Scientist: This site sets exposed leucines and valines beside charged side chains and the backbone of a strand, so a binder has to cover greasy surface without stranding polar groups. The target is a pyridine nucleotide-disulfide oxidoreductase from Actinomycetes, possibly just one domain of it, and the binder is a nanobody.

The target sequence is: MTVKGSDLRDLLASSLPDPTLVLVEGRVEVVQVDDLDTDAYRGALLLVSRQELLGRGVREDSTDHELEQQAAAVSTAVNELGG

The starting nanobody, numbered sequentially rather than by an antibody scheme, is: QVQLVESGGGLVQPGGSLRLSCAASGFRFGWYSMNWVRQPPGKGLEWVSGITPIGLLITYADSVEGRFTIIRDNDKKMVYLQMTSLKTEDTAVYYCAKDKDPGGNHFGNLDAFESEGQGTQVTVSS

Computed backbone of the complex, before any changes:
């Protein structure tokens, strides 16, 4: 599964508290951190939080092109970790 | 129960190199940022470096930037600190520490970390 720029847009725009992008059962989802401790997310791979993405210099008004570049970076990092 | 076991310390001369290791168990390693902190002789803890769960953000204290490299291996549940160009000021007990929050990146904030290991001694001396 490949992380898309739209996934990062959804993460940035989320109304959830402390939203985090995860990979679970082949799907990329935005979840709140408190839900990670539930059975639905037992096998989840934590990809990137909104806080982390903002700390990398991504802004809420970043262009789609910038987000696609960031999504490629996330996807590469997951593949290099053997995920 | 969270366990963090540091190793790889030793005695080196100034300009030397060491690689520290941290073996982690008892928690979901890939969910947490990991950090190195150190305690120089007679001083309090100071933060050295941190790395986010999949390595997308890596930060260093100014005093070590360019000389130290933090690395994680999520398959083996290991964190490493590759140290080069060591100085006498780098002498300390080094600890690895996990961020208390999943997905958290509280780099530099010692109150946000859990450190469970005995540490590993690094001594840089002529």
């Amino acid at each position: 599964m490949t992380v898309k720029g739209s996934d990062l847009r959804d993460l940035l725009a989320s109304s959830l508290p402390d939203p985090t992008l995860v990979l679970v059962e082949g799907r990329v989802e935005v979840v709140q951190v408190d839900d990670l401790d539930t059975d639905a997310y037992r096998g989840a791979l934590l990809l990137v939080s909104r806080q982390e993405l903002l700390g990398r210099g991504v802004r809420e008004d970043s262009t789609d092109h910038e987000l696609e570049q960031q999504a490629a970076a996330v996807s590469t990092a997951v593949n290099e970790l053997g995920g | 129960q969270v366990q963090l076991v540091e190793s790889g310390g030793g005695l080196v001369q100034p300009g030397g190199s060491l690689r520290l290791s941290c073996a982690a168990s008892g928690f979901r390693f890939g969910w947490y940022s990991m950090n190195w902190v150190r305690q120089p002789p007679g001083k309090g803890l100071e933060w050295v470096s941190g790395i986010t769960p999949i390595g997308l953000l890596i930060t260093y204290a100014d005093s070590v930037e360019g000389r130290f490299t933090i690395i994680r291996d999520n398959d083996k549940k290991m964190v490493y600190l590759q140290m080069t160009s060591l100085k006498t000021e780098d002498t300390a007990v080094y600890y690895c520490a996990k961020d208390k929050d999943p997905g958290g990146n509280h780099f530099g904030n010692l109150d946000a970390f859990e450190s469970e290991g005995q540490g590993t001694q690094v001594t840089v001396s002529s």

Colleague: Every structure and every effect on binding here comes from computational prediction, and none is measured.

Scientist: In the binder's CDR2 loop, L56 lies against target V48, R56, V74 and A77, with a backbone hydrogen bond to R56. What does L56D do?

Colleague: The modelled interaction gets weaker. The aspartate forms a salt bridge with target R56 but gives up the leucine's packing, and binder T52 and N105 lose hydrogen bonds. An ion pair probably cannot repay the cost of putting a charge against this largely nonpolar patch.

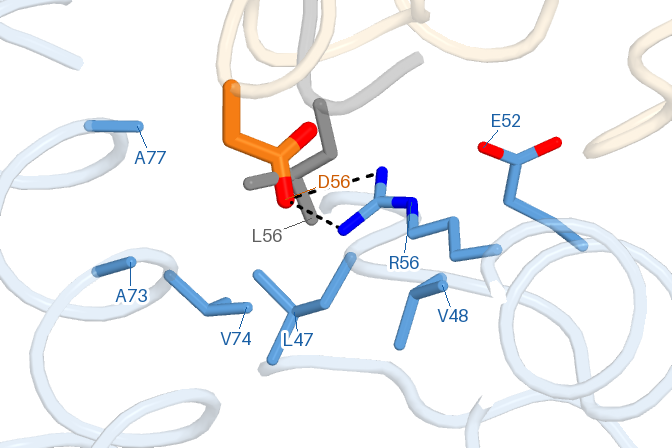
Binder replacement L56D, with the old side chain gray, the new one orange and target residues including V48, R56, V74 and A77 blue. Only one of the repeated predictions is pictured each time, with dashes for its possible hydrogen bonds; the description keeps to bonds found in a majority of the models.

Scientist: Next door, binder L57 touches target G55 and R56. How does L57W fare?

Colleague: Predicted affinity is higher, making this the best design so far. Tryptophan keeps both contacts and reaches target E52, which binder N105 now also engages, although binder L56 lets go of target V48 and R56. The broad ring plausibly covers more of this helix than leucine can.

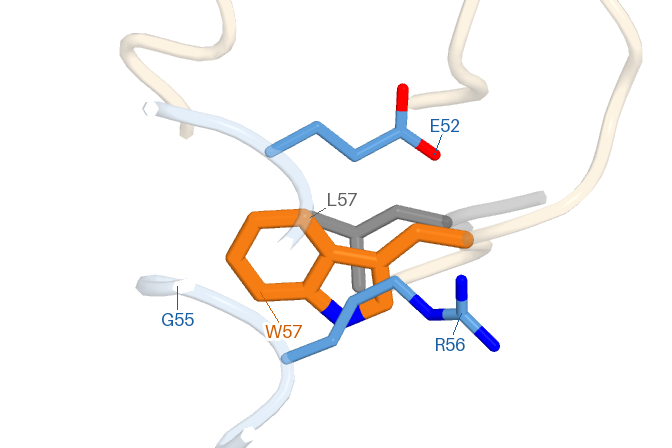
Binder replacement L57W beside target E52, G55 and R56.

Scientist: Binder T52 packs against and hydrogen-bonds to target E52, while P102, in CDR3, rests on target V33. What about adding T52N and P102L?

Colleague: Computed binding goes down sharply. Asparagine preserves the threonine's contacts and leucine adds target L36, but binder G103 loses its backbone hydrogen bond to target S49. Proline's rigid ring may hold CDR3 in position, though the two replacements cannot be separated here.

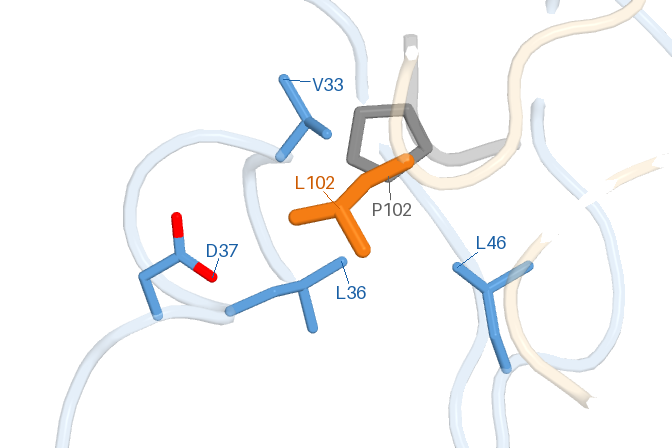
Binder replacement P102L with target V33, L36, D37 and L46.

Scientist: Binder I54 sits against target L47, A77 and L81, and L56 now against target A73, V74 and A77. What happens with I54S and L56F?

Colleague: The modelled interface deteriorates. Serine hydrogen-bonds to the backbone of target L47, and phenylalanine spreads over target V48, E52, L53, R56, A73 and V74. The isoleucine's packing disappears, however, as does the bond from binder G103 to target S49. Uncovering the nonpolar patch may outweigh what the ring adds.

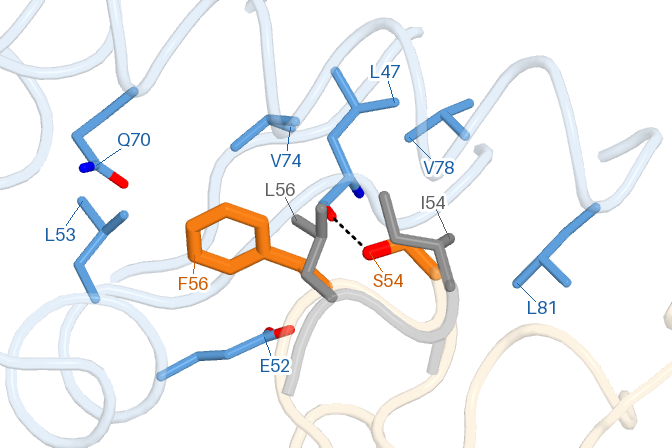
Binder replacements I54S and L56F amid target residues including L47, L53, V74 and L81.

Scientist: Binder P53, in CDR2, leans on target L46 in the strand. And if the replacement is P53T?

Colleague: It is predicted to be deleterious. Threonine trades that packing for a hydrogen bond to the backbone of target L46. Binder L56 regains target V48 and R56, while binder N105 loses its bond to the backbone of target E52. These mixed changes do not clearly explain the result.

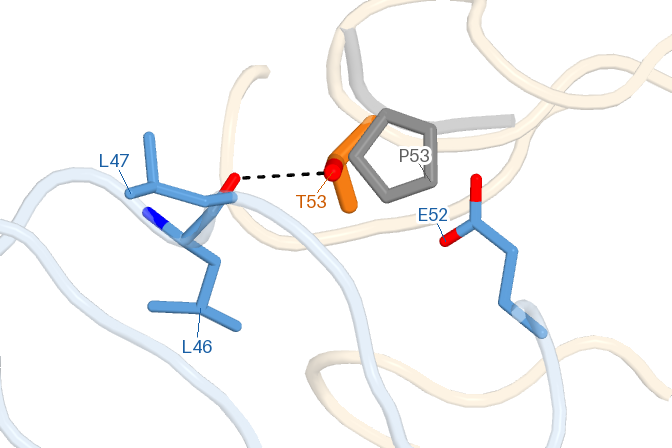
Binder replacement P53T near target L46, L47 and E52.

Scientist: Suppose P53T comes with N105V. The proline touches target L46, and binder N105, in CDR3, contacts target Q51 and E52, bonding to the latter's backbone.

Colleague: The modelled interaction gets stronger, and both replacements join W57 in the best design so far. Threonine bonds to the backbone of target L46 and L47; valine packs against target E52 and uses its own backbone to bond to Q51. Since P53T alone is unfavorable, N105V makes the difference, at least alongside threonine. Its branched side chain may steady the loop.

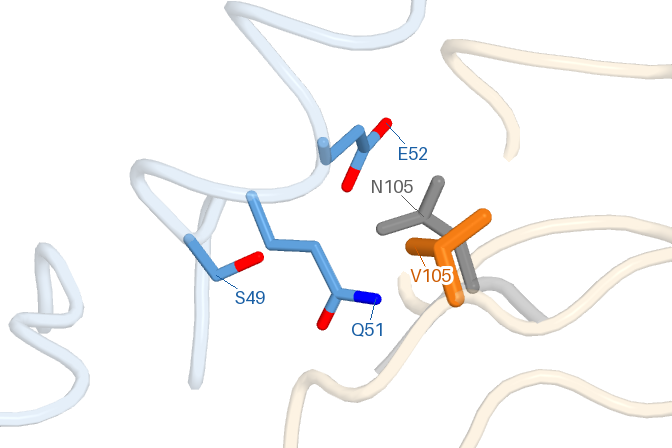
Binder replacement N105V with target S49, Q51 and E52.

Scientist: Binder G104 only grazes target Q51. Does G104S matter?

Colleague: It is predicted to be neutral, so glycine stays. Serine is just as marginal to target Q51, and binder framework residue N74 slips off target L81. A small side chain here seems to have little to engage.

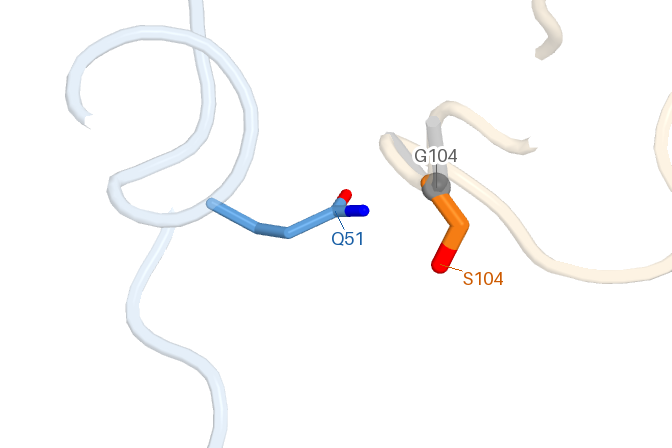
Binder replacement G104S next to target Q51.

Scientist: In CDR1, binder W31 covers target L36 and L46 and bonds to the backbone of A44. Binder P102 touches target V33. What do W31L and P102N do together?

Colleague: Predicted affinity is much lower. Leucine retains only target L46, and asparagine leaves target V33 for a hydrogen bond to D37. Both replacements pull nonpolar cover off neighboring target residues, a likely cause, though their shares are unknown.

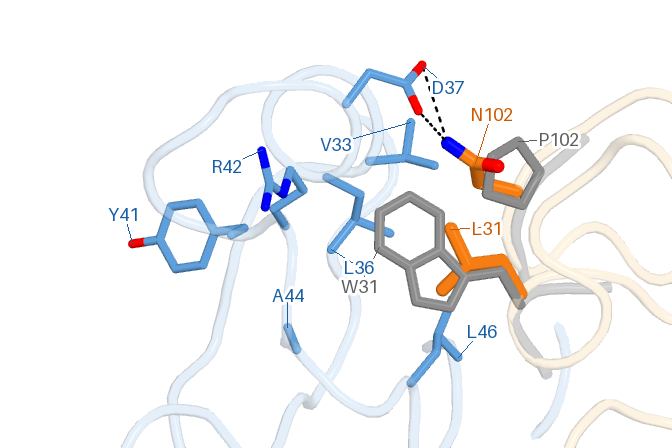
Binder replacements W31L and P102N with target residues including V33, L36, D37 and L46.

Scientist: How about T52S with G104D? Binder T52 has its packing and hydrogen bond with target E52, and G104 hardly reaches target Q51.

Colleague: Computed binding goes down. Serine keeps the hydrogen bond but loses the packing, and aspartate finds no firm partner. Threonine's methyl group may be useful, or an unpaired charge may be costly near an acidic part of the target.

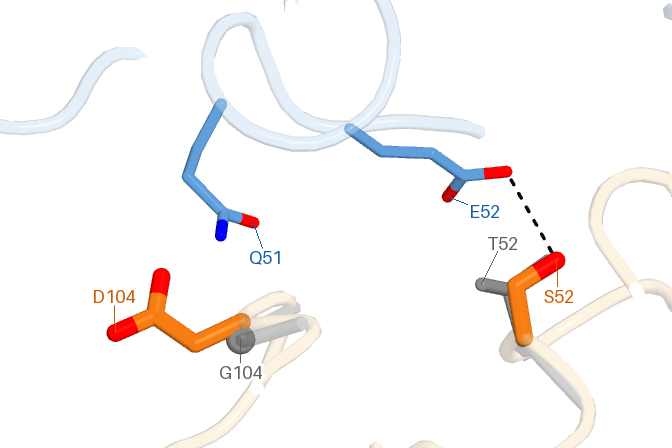
Binder replacements T52S and G104D beside target Q51 and E52.

Scientist: Binder R28, in CDR1, lies along target R42 and bonds to its backbone, while the backbone of binder G103 bonds to target S49. What follows from R28E and G103N?

Colleague: The modelled interaction gets weaker. Glutamate makes no lasting contact. Asparagine keeps the backbone bond, adds one to target T20 and packs against L46 and S49, but binder T53 loses its bond to target L47. A side chain at binder position 103 may disturb the fit along the strand, though the charge reversal could also contribute.

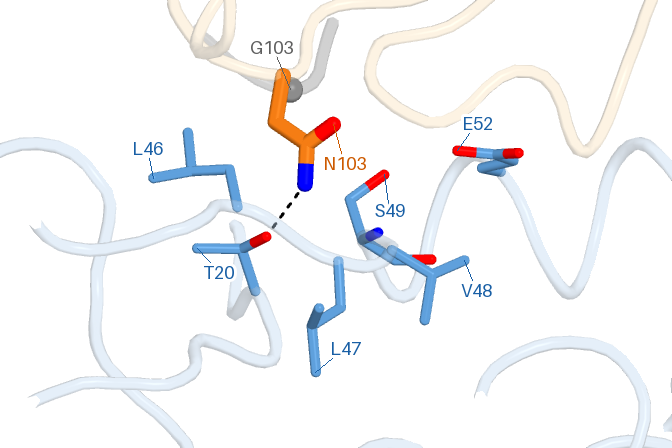
Binder replacement G103N with target residues including T20, L46, L47 and S49.

Scientist: And R28Q alone, given the arginine's contacts with target R42?

Colleague: Predicted affinity is about unchanged, and arginine stays. Glutamine has no stable hold on the target, which suggests that those arginine contacts contribute little.

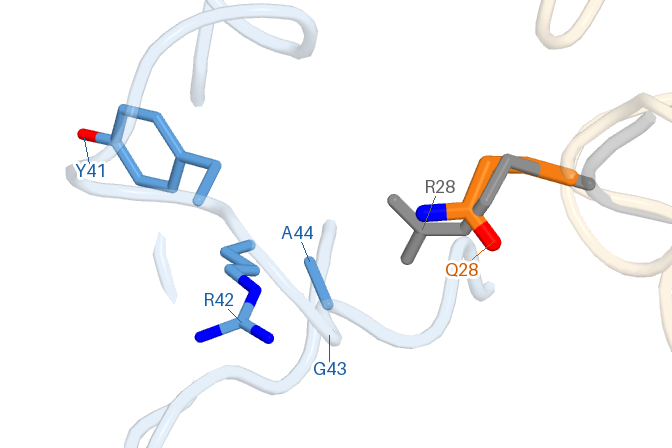
Binder replacement R28Q by target loop residues Y41, R42, G43 and A44.

Scientist: Another variant pairs R28M with W57D. Binder R28 touches target R42, and W57 spans target E52, G55 and R56. What is the prediction?

Colleague: The pair is predicted to be deleterious. Methionine merely brushes target R42. Aspartate makes a salt bridge with target R56 but sits near the like charge of E52. Because binder position 28 tolerates glutamine, the lost ring and the repulsion are the likelier causes.

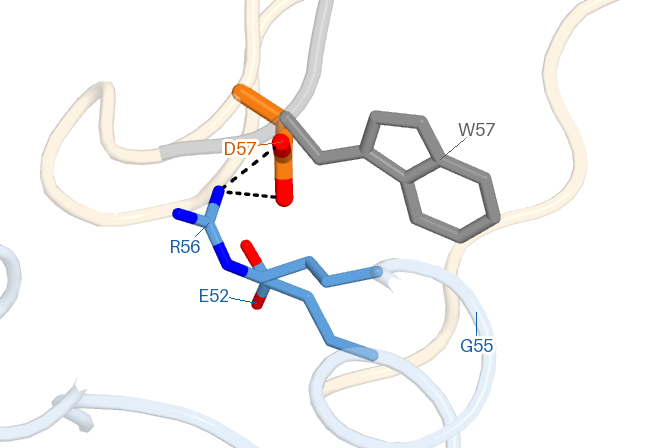
Binder replacement W57D against target E52, G55 and R56.

Scientist: Back in CDR3, binder G103 bonds to target S49, and H106 skims target Q51. What about G103M with H106W?

Colleague: Predicted affinity is lower. Methionine packs against target T20, L46, V48 and S49, and tryptophan against Q51. Yet the binder's backbone bonds to target S49 and Q51 vanish, and binder P102 leaves target V33. The added bulk probably displaces the loop.

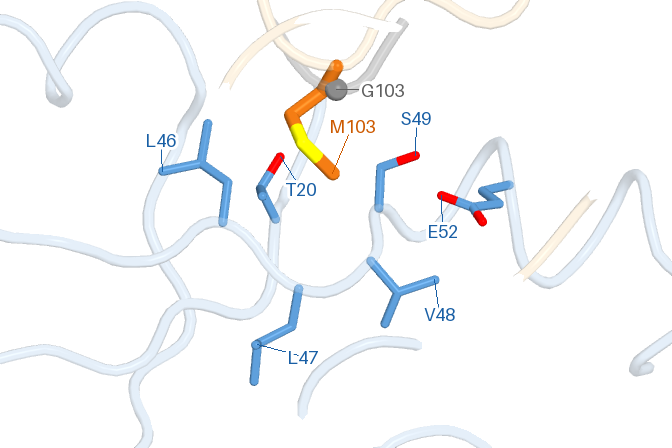
Binder replacement G103M among target residues including T20, L46, V48 and S49.

Scientist: Binder G30, in CDR1, makes only glancing contact with target L46. What does G30F bring?

Colleague: The modelled interface deteriorates. The ring reaches target L45, but binder R28 ends up near the positive charge of target R42. That repulsion, or the loss of glycine's backbone freedom, may outweigh the new packing.

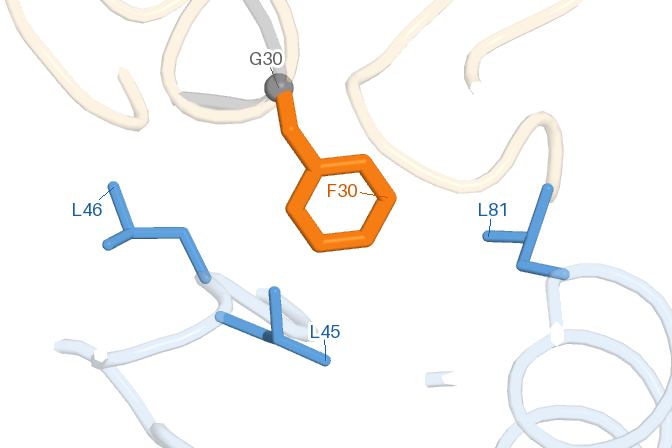
Binder replacement G30F with target L45, L46 and L81.

Scientist: Consider W31Y with W57L. Binder W31 contacts target L36, L46 and the A44 backbone, and W57 covers target E52, G55 and R56.

Colleague: Computed binding goes down a long way. Tyrosine keeps both target leucines and bonds to the backbone of target L36 and Y41 instead. Binder L57 touches only target R56. Reduced cover of that helix is a plausible cause, consistent with the earlier L57W result, but this variant isolates neither replacement.

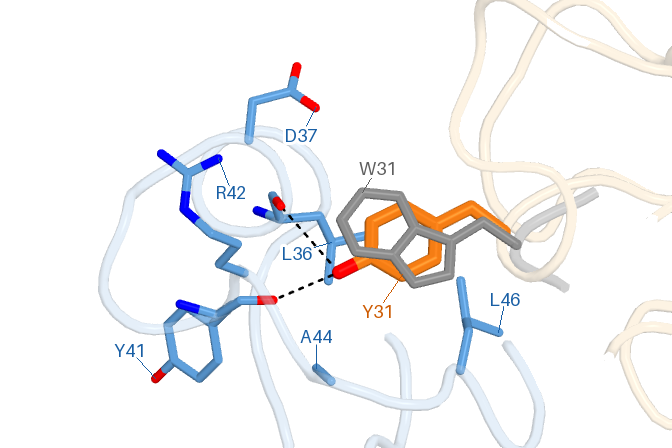
Binder replacement W31Y with target residues including L36, Y41, A44 and L46.

Scientist: And W31Y with I54L? Binder W31 starts from those same contacts, and I54 from target L47, A77 and L81.

Colleague: The modelled interface improves, and this becomes the best design so far. Tyrosine packs against target L36, A44 and L46 and keeps the bond to the A44 backbone. Leucine holds target L47 and A77 but not L81. Binder R28 and T53 lose their earlier bonds to the target backbone, so the contacts do not readily explain the gain. A better shape fit is possible, with neither replacement earning the credit alone.

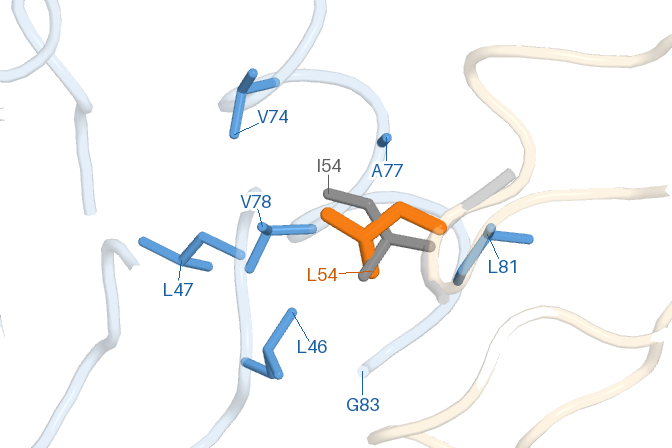
Binder replacement I54L among target residues including L47, A77, V78 and L81.

Scientist: Binder W57 now rests on target G55 and R56, and P102 on target V33. How do W57L and P102F fare?

Colleague: The modelled interaction gets much weaker. Leucine touches target E52, G55 and R56, and phenylalanine reaches target V33, L36 and D37, so missing contacts are not the explanation. Tryptophan's breadth and proline's rigidity may matter more than which neighbors they touch.

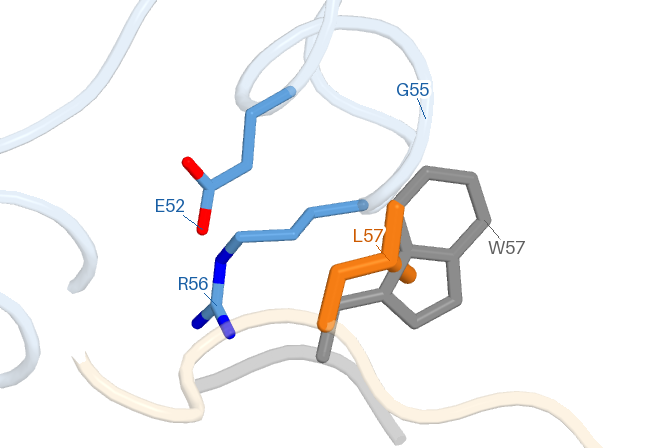
Binder replacement W57L alongside target E52, G55 and R56.

Scientist: Which design comes out best overall?

Colleague: The one carrying W31Y, P53T, I54L, L57W and N105V. Its predicted affinity is much higher than the starting design's, and its interface is modelled with confidence.

Its sequence is: QVQLVESGGGLVQPGGSLRLSCAASGFRFGYYSMNWVRQPPGKGLEWVSGITTLGLWITYADSVEGRFTIIRDNDKKMVYLQMTSLKTEDTAVYYCAKDKDPGGVHFGNLDAFESEGQGTQVTVSS

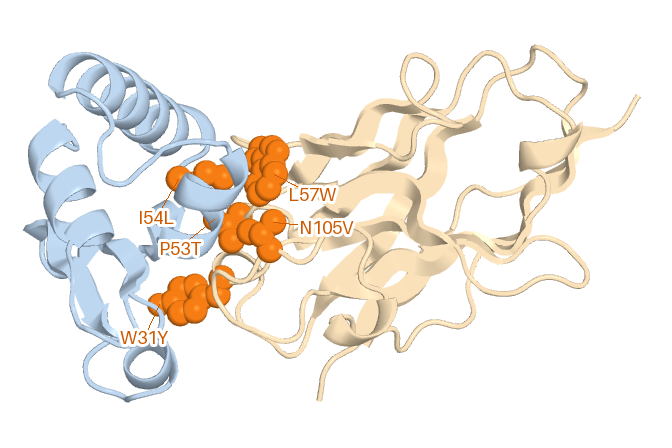
The whole final complex, with the target pale blue, the binder pale orange and side chains that differ from the start as orange spheres.

Scientist: So what does this target want from a binder?

Colleague: The predictions favor nonpolar cover, edged with hydrogen bonds. That means an aromatic residue at binder position 31 over target L36 and L46, able to bond to the A44 backbone. Aliphatic side chains at binder 54 and 56 cover target L47, A73, V74 and A77, and tryptophan at binder 57 lies over target G55 and R56. Threonine at binder 52 both packs against and bonds to target E52.

In CDR3 they favor proline at 102 against target V33, glycine at 103 bonding to target S49, and valine at 105 beside target Q51 and E52, accompanied by threonine at 53 in CDR2. Binder positions 28 and 104 tolerate mild replacements.

They disfavor aspartate at binder 56 or 57 even with a salt bridge, shrinking the aromatic residues to leucine, and bulk at binder 30 or 103. Every variant replacing binder P102 has much lower predicted affinity. Many of these preferences, that one included, rest on paired replacements and remain tentative, but extra contacts repeatedly fail to raise computed binding when existing packing or backbone bonds are lost.